# A minibinder against a DUF4298 protein

The target was a DUF4298 domain-containing protein from Burkholderiaceae.

Target sequence: MRAVDILERAKTAARDHLEYARFVRESEMLHDNDAQDEQQKSAYDACWFELEIVNALALSEWESAGNPSDWAAAWNERYREDAEELIANLCEILRQKKQ

Starting binder: SPPRYRLRLFVLRSVYERMSDAQRQELEDIADALRAEPGVDVEYRVANTKVGDVTPEEQLAAWREALREQRETGRVRNNPFVRVRNPDRLDQ

Modelled complex:
Amino acid sequence: MRAVDILERAKTAARDHLEYARFVRESEMLHDNDAQDEQQKSAYDACWFELEIVNALALSEWESAGNPSDWAAAWNERYREDAEELIANLCEILRQKKQ
Amino acid sequence: SPPRYRLRLFVLRSVYERMSDAQRQELEDIADALRAEPGVDVEYRVANTKVGDVTPEEQLAAWREALREQRETGRVRNNPFVRVRNPDRLDQ
């Protein structure tokens, strides 16, 4: 996924658990043409990993609850704030350019 | 040669800090046992995320289940603390 697409999708990525899961899946592989130095790539991968942990915990809870169609209260109460912080951190790494 | 699995084993830092020395040793023993399995590559990571109220027992149970599944079936299913990647099947 291209960095510009990640930054645009990030604006609404935490609105619900399914959109977040899609964002995490599609943002794992940063396009090679958006390559940063090895340090920035390592920082991206480490941050993305934290997004994936939140994703895995949320999906596990949702599935254990029987895949309810209305899970907004649980997502907003238990996961959304952490997801938003991690998305912002991921975007900050992408916005940092090395001269 | 047979396909290789890559298993990403997670422990939450907050949970690890509440574990006994015996519990921490069991995590290492499970990781070592998985590394000894045919075609299994293990990547161990500590996560800083503080989502959920996970106990040391729940953390260990997830890793024990992964080892049991690998030994009994040769295939580990995803769970929150054990994430499966197959480098030869990247688009699953």

All structures and binding outcomes here were predicted by computer, and none was measured.

## The binder's loops and strands

The first candidate carried two loop substitutions, V51E and P80A, and was a poorer predicted binder than the starting design, which served as the reference. Binder V51 had nestled among target V54, L57, Y79 and D82, while P80 lay against target A56 and S60. The new complex could not be modelled reliably, but a glutamate would plausibly fit badly in a largely hydrophobic site beside an aspartate.

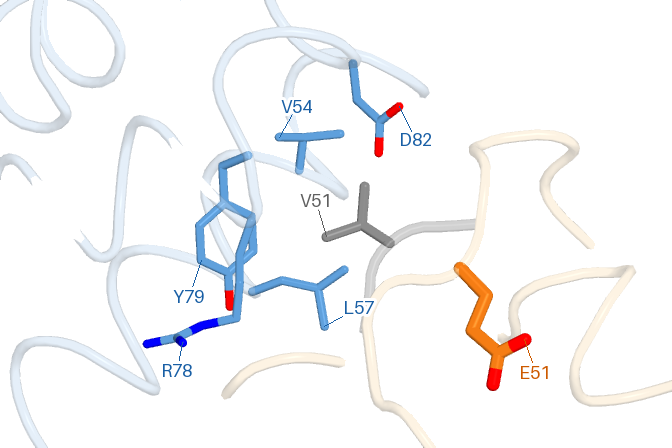
V51E beside target V54, L57, Y79 and D82, with the old side chain gray, the new one orange and target residues blue. Dashes in these pictures mark polar contacts in a single prediction; the text goes by what most predictions agree on, which may be fewer bonds.

Loop substitution T49R, paired with Q59T in helix 3, was predicted to be neutral. Threonine had hydrogen-bonded to target E50. Arginine gave up those bonds, kept contact with target V54, reached L86 and formed salt bridges with D82 and E85, perhaps an even trade. Binder position 59 made no lasting contact.

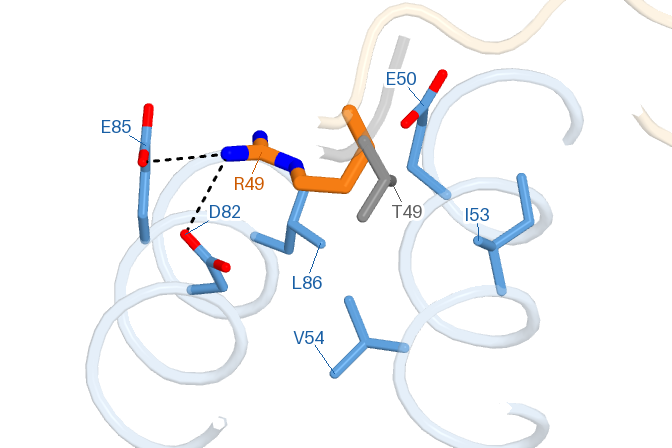
T49R with target E50, V54, D82, E85 and L86.

L9M in strand 1 and D41E in strand 2 left predicted binding about the same. Neither position engaged the target steadily before or after these conservative changes, though binder T49 lost its contact with target V54.

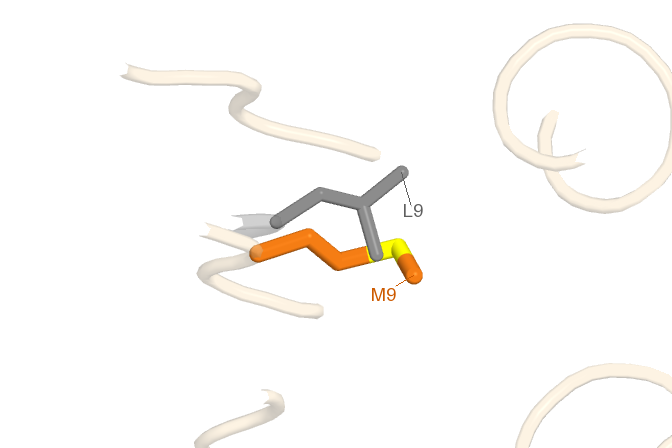
L9M, with no target residue near enough to draw.

Combining N48Y in a loop with R85A in strand 3 brought neither a predicted gain nor a loss. Tyrosine kept the backbone hydrogen bond to target E50 and added packing against it, while alanine removed a salt bridge to target E28. The two effects may have cancelled, or both may have been small.

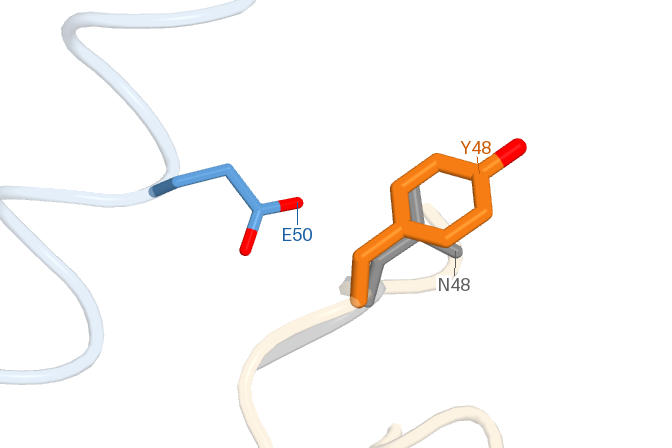
N48Y next to target E50.

The strand substitutions F10S and R83S were expected to make little difference. Like the phenylalanine before it, binder S10 touched target F49 and I53. S83 only grazed target F49, giving up arginine's salt bridge to E52 and contact with A56. The contacts did not explain why shrinking both side chains was tolerated.

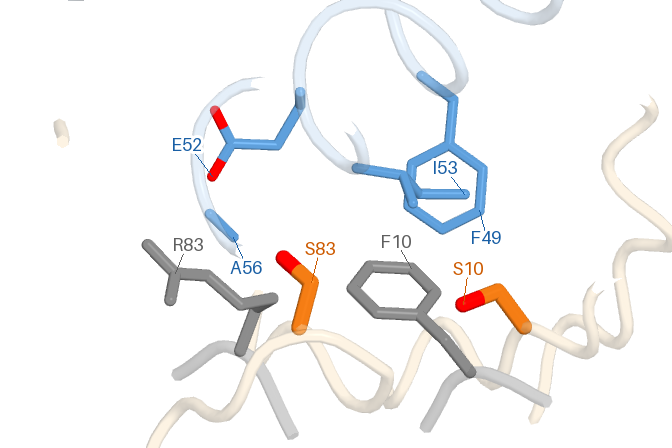
F10S and R83S with target F49, E52, I53 and A56.

A61R in helix 3, together with P80A, was predicted to be neutral. Binder position 61 stayed off the interface, and alanine merely brushed target A56, L57 and S60, the surface where proline had rested. This tolerance pointed to V51E as the likelier cause of the first candidate's predicted loss.

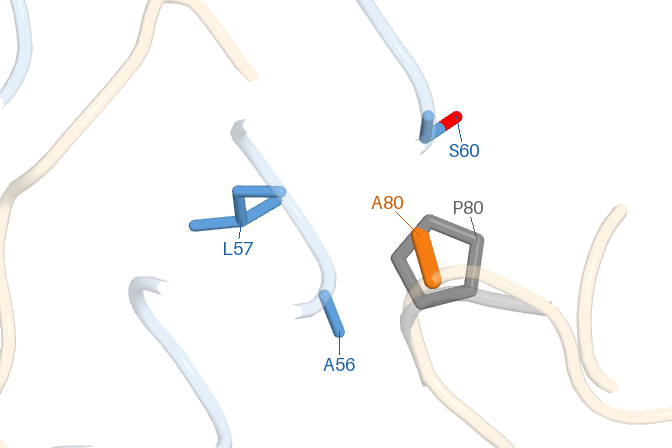
P80A facing target A56, L57 and S60.

## Around target E50, D82 and E85

The next candidate joined A47S in strand 2 to T49R. It was a far better predicted binder and became the reference. Binder A47 had leaned on target I53, whereas serine hydrogen-bonded to target E50. R49 formed salt bridges with target E50, D82 and E85 and lay along V54 and L86. Binder N48 lost its backbone bond to E50, but R8, F10 and E43 gained contacts with target W48, L57 and F49, respectively.

Arginine suits such a site because its aliphatic stem can cover hydrophobic residues while its charged tip reaches carboxylates. Since T49R had brought no gain alongside Q59T, the benefit probably depended on serine, which may have replaced the hydrogen bonding to E50 once supplied by threonine.

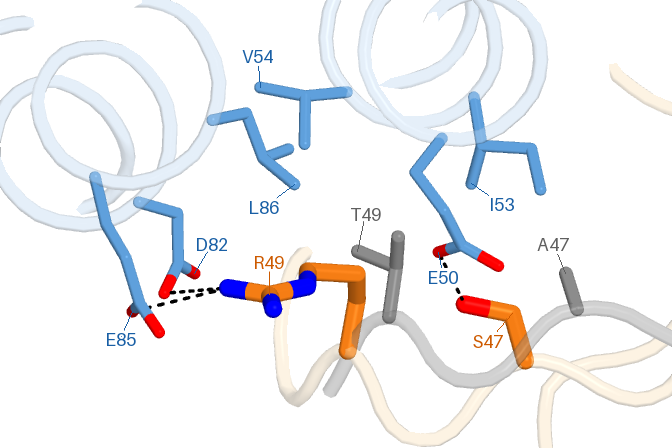
T49R and A47S among target E50, I53, V54, D82, E85 and L86.

E43Q in strand 2, with the reversion R49T, was predicted to destabilize the complex severely. No dependable binding geometry emerged. Binder E43 had rested on target F49, and R49 had bridged the acidic cluster. Removing those salt bridges was a plausible cause, although this candidate could not separate the two substitutions.

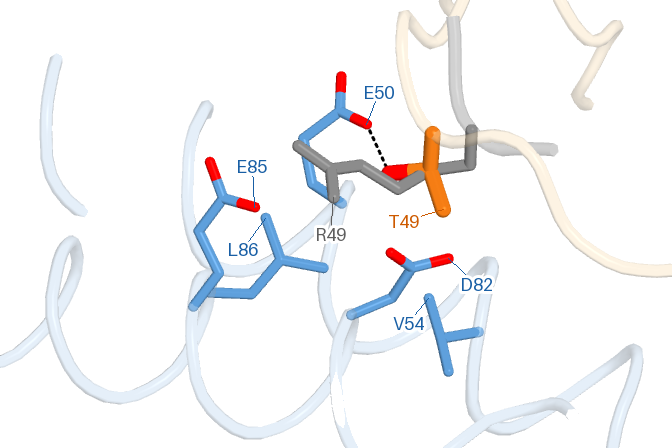
R49T with target E50, V54, D82, E85 and L86.

## Along the target helix from A46 to S60

Two loop substitutions, P80G and L90E, produced a large predicted loss. Binder P80 had touched target S60, while L90 had no stable partner on the target. The candidate could not be placed with confidence, so the structural cause remained uncertain.

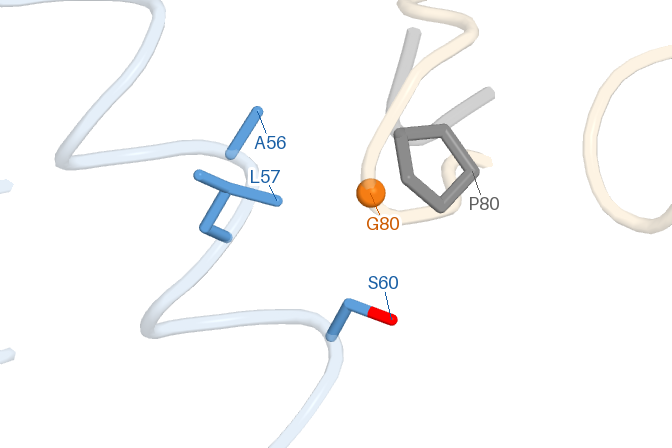
P80G near target A56, L57 and S60.

Y5L and L9M, both in strand 1, were predicted to be beneficial and were carried forward. Binder position 5 made no steady contact, position 9 skimmed target F49 before and after, and R85 lost a contact with target M29. None of this explained the gain. L9M had been neutral in an earlier pairing, which hinted at an indirect effect of Y5L, though the background also differed.

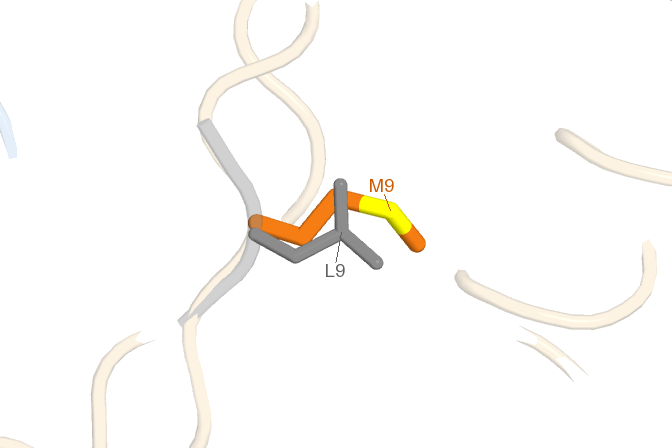
L9M in the binder, with no target residue within drawing range.

R45F, R83M and R89E together were expected to hurt greatly. The three arginines, in strand 2, strand 3 and a loop, had formed salt bridges with target E50, E52 and E28, respectively. Binder F45 kept only the contact with target F49, also losing a hydrogen bond to the backbone of A46. M83 lay against target F49, E52 and I53, and E89 disengaged. Hydrophobic contact apparently could not make up for so large a shift in charge against an acidic surface.

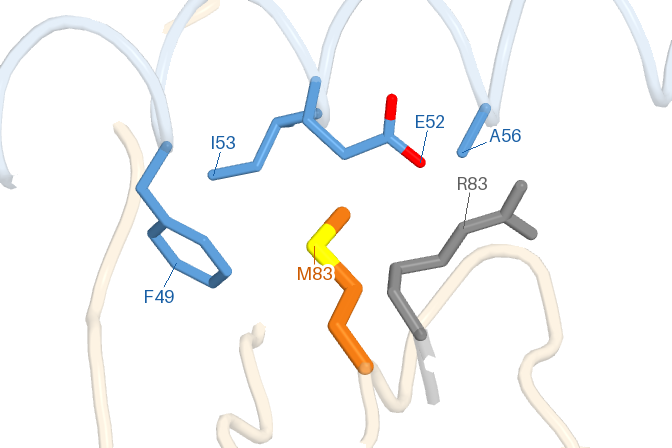
R83M beside target F49, E52, I53 and A56.

With A62G in helix 3 and P80G, the design was a much poorer predicted binder. Position 62 remained away from the target, and G80 only brushed target A56, L57 and S60. Farther off, binder E43 left target F49, and R45 lost its hydrogen bond and packing with target A46. Added backbone flexibility may have altered how the binder sat.

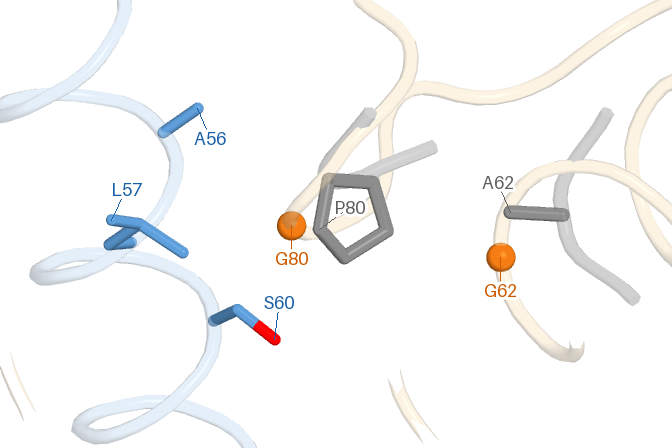
P80G and A62G, shown with target A56, L57 and S60.

Pairing P80G with the nearby loop substitution N78D was predicted to be deleterious. Neither residue at binder position 78 held the target, and glycine again made only glancing contact. Binder F10 gained target A56, but E43 and R45 lost the same contacts as in the preceding candidate, suggesting a link between this loop and the seating of strand 2.

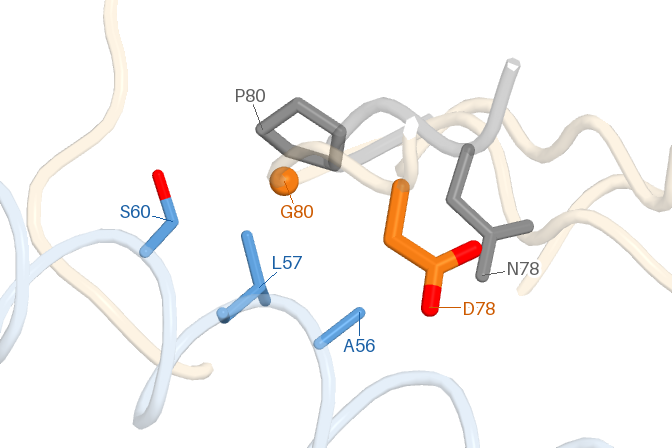
P80G and N78D, shown with target A56, L57 and S60.

## Across the sheet and its flanking loops

R8L in strand 1 and R49N in the loop gave a large predicted loss. Binder L8 still touched target F49 but lacked arginine's salt bridge to E28 and contact with W48. N49 reached only target I53, leaving the acidic cluster behind. Binder F10, E43 and R45 also shed contacts. Both substitutions removed length and positive charge, so neither could be blamed alone.

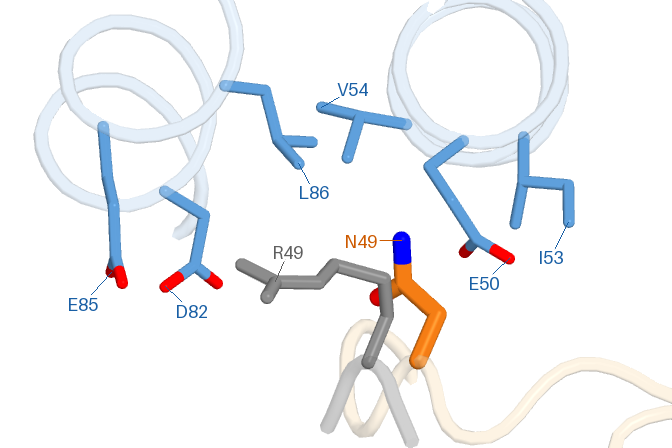
R49N among target E50, I53, V54, D82, E85 and L86.

The loop pair D53N and P80G was predicted to destabilize the complex strongly. Binder position 53 had no steady contact either way, and G80 sat loosely over the target helix. Once more E43 parted from target F49 and R45 lost its bond to target A46, and this time R49 also released target E50.

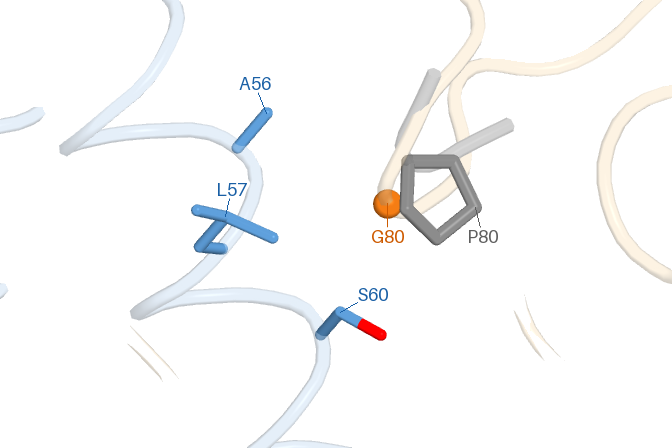
P80G opposite target A56, L57 and S60.

E43Q, combined with Q59T and Q70M in helix 3, was expected to help, and this candidate became the reference. Binder Q43 touched target F49 more lightly than glutamate had, the helix positions stayed clear, and R49 lost its salt bridge to target E50. The contacts thus offered no explanation, although removing a negative charge near an acidic target could have contributed. The result also made R49T the likelier source of the earlier loss with E43Q.

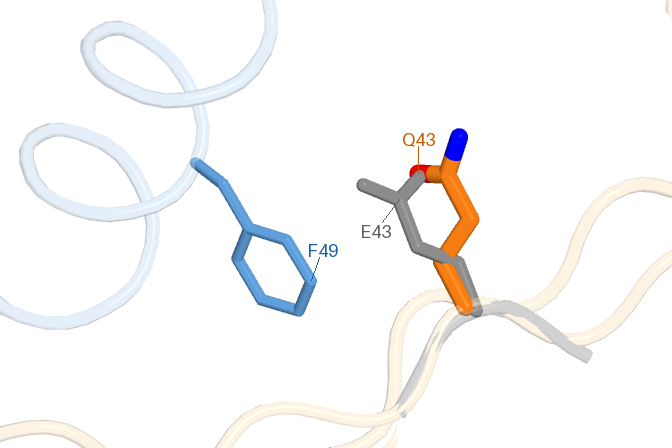
E43Q next to target F49.

A candidate bearing R8K, R49M and D53G was a poorer predicted binder. Lysine kept target W48 and F49 but not the salt bridge to E28. Methionine settled against target I53, V54, L57 and Y79, giving up the bridges to D82 and E85. Binder G53 made no lasting contact, G52 gained a backbone hydrogen bond to target R78, and F10, R45 and V51 each lost an interaction. New hydrophobic packing again seemed an inadequate replacement for charge pairing.

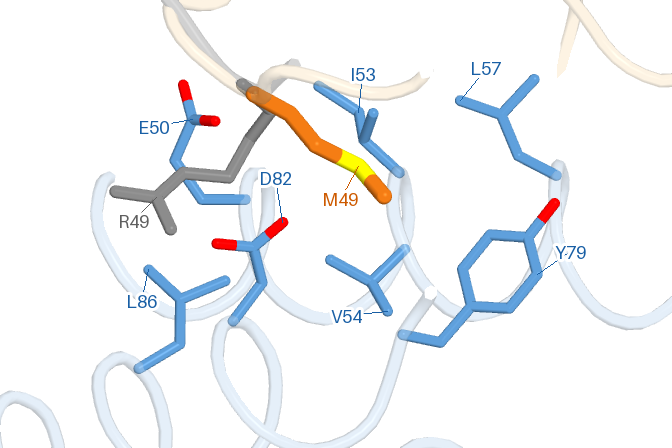
R49M with target I53, V54, L57, Y79 and D82.

W63F in helix 3, together with P80G, was predicted to be neutral. Position 63 lay outside the interface, and G80 again skimmed the target helix. Binder F10 exchanged target F49 for A56, and V51 lost target V54, but R45 kept its hold on target A46. The cost of glycine therefore appeared to depend on context, whether the newer reference or the accompanying W63F.

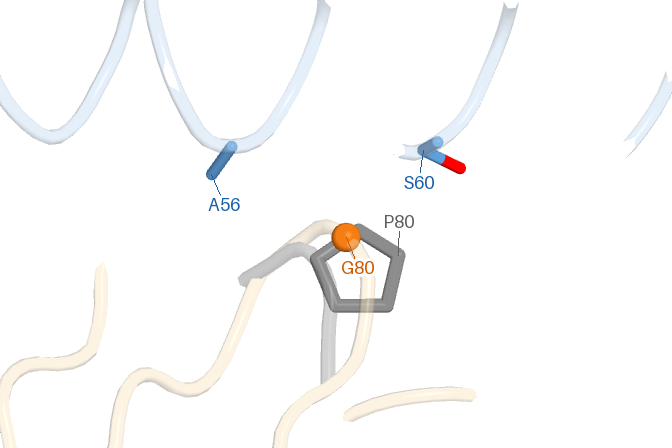
P80G beside target A56 and S60.

R49T, R83I and R85G were predicted to be highly deleterious as a set. Binder T49 hydrogen-bonded to target E50 and touched I53, but did not reach D82 or E85. I83 preserved packing with target E52 and A56 without the salt bridge, and G85 let go of target E28. Binder F10 and F81 also lost target F49 and L57, respectively. Arginines 83 and 85 had each been dispensable in the starting design, so the loss probably reflected R49T or the combined removal of charge.

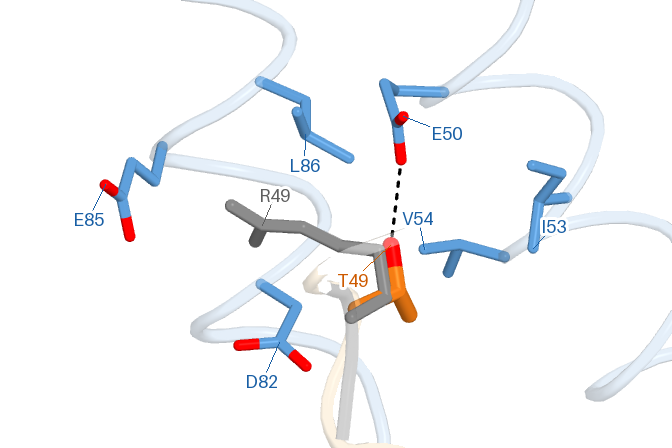
R49T facing target E50, I53, V54, D82, E85 and L86.

## The whole interface

The best design retained Y5L, L9M, E43Q, A47S, T49R, Q59T and Q70M, and was a far better predicted binder than the start.

Final binder: SPPRLRLRMFVLRSVYERMSDAQRQELEDIADALRAEPGVDVQYRVSNRKVGDVTPEETLAAWREALREMRETGRVRNNPFVRVRNPDRLDQ

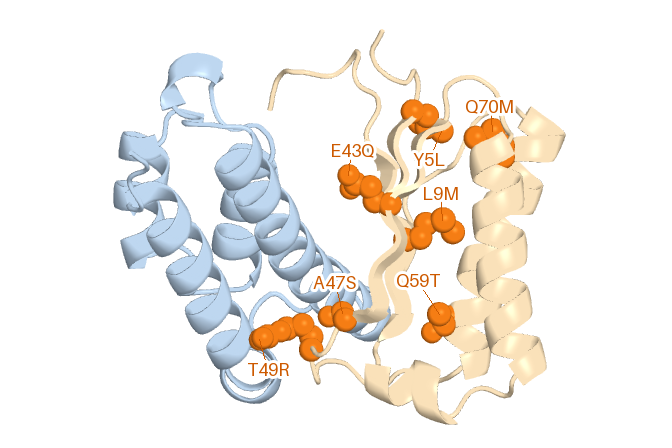
The final complex, with the target pale blue, the binder pale orange and side chains that differ from the start as orange spheres.

The predictions favored, above all, a small hydrogen-bonding serine at binder position 47 for target E50, together with arginine at 49 to cross target V54 and L86 and reach D82 and E85. Further arginines at binder positions 8, 45, 83 and 85 paired with target E28, E50 and E52. Among these charges, hydrophobic binder residues F10, L12, V51 and F81 covered target F49, I53, V54, L57 and Y79, although position 10 had accepted serine in the starting design. Proline was the safest choice at binder position 80, opposite target S60.

The predictions argued against replacing several interface arginines at once, even with side chains that packed well, and probably against an acid at position 51. Glycine at 80 was risky, accompanying a loss in all but one setting. Some predicted gains came from positions with little or no target contact, but the favored interface was a hydrophobic center bordered by long, positively charged side chains.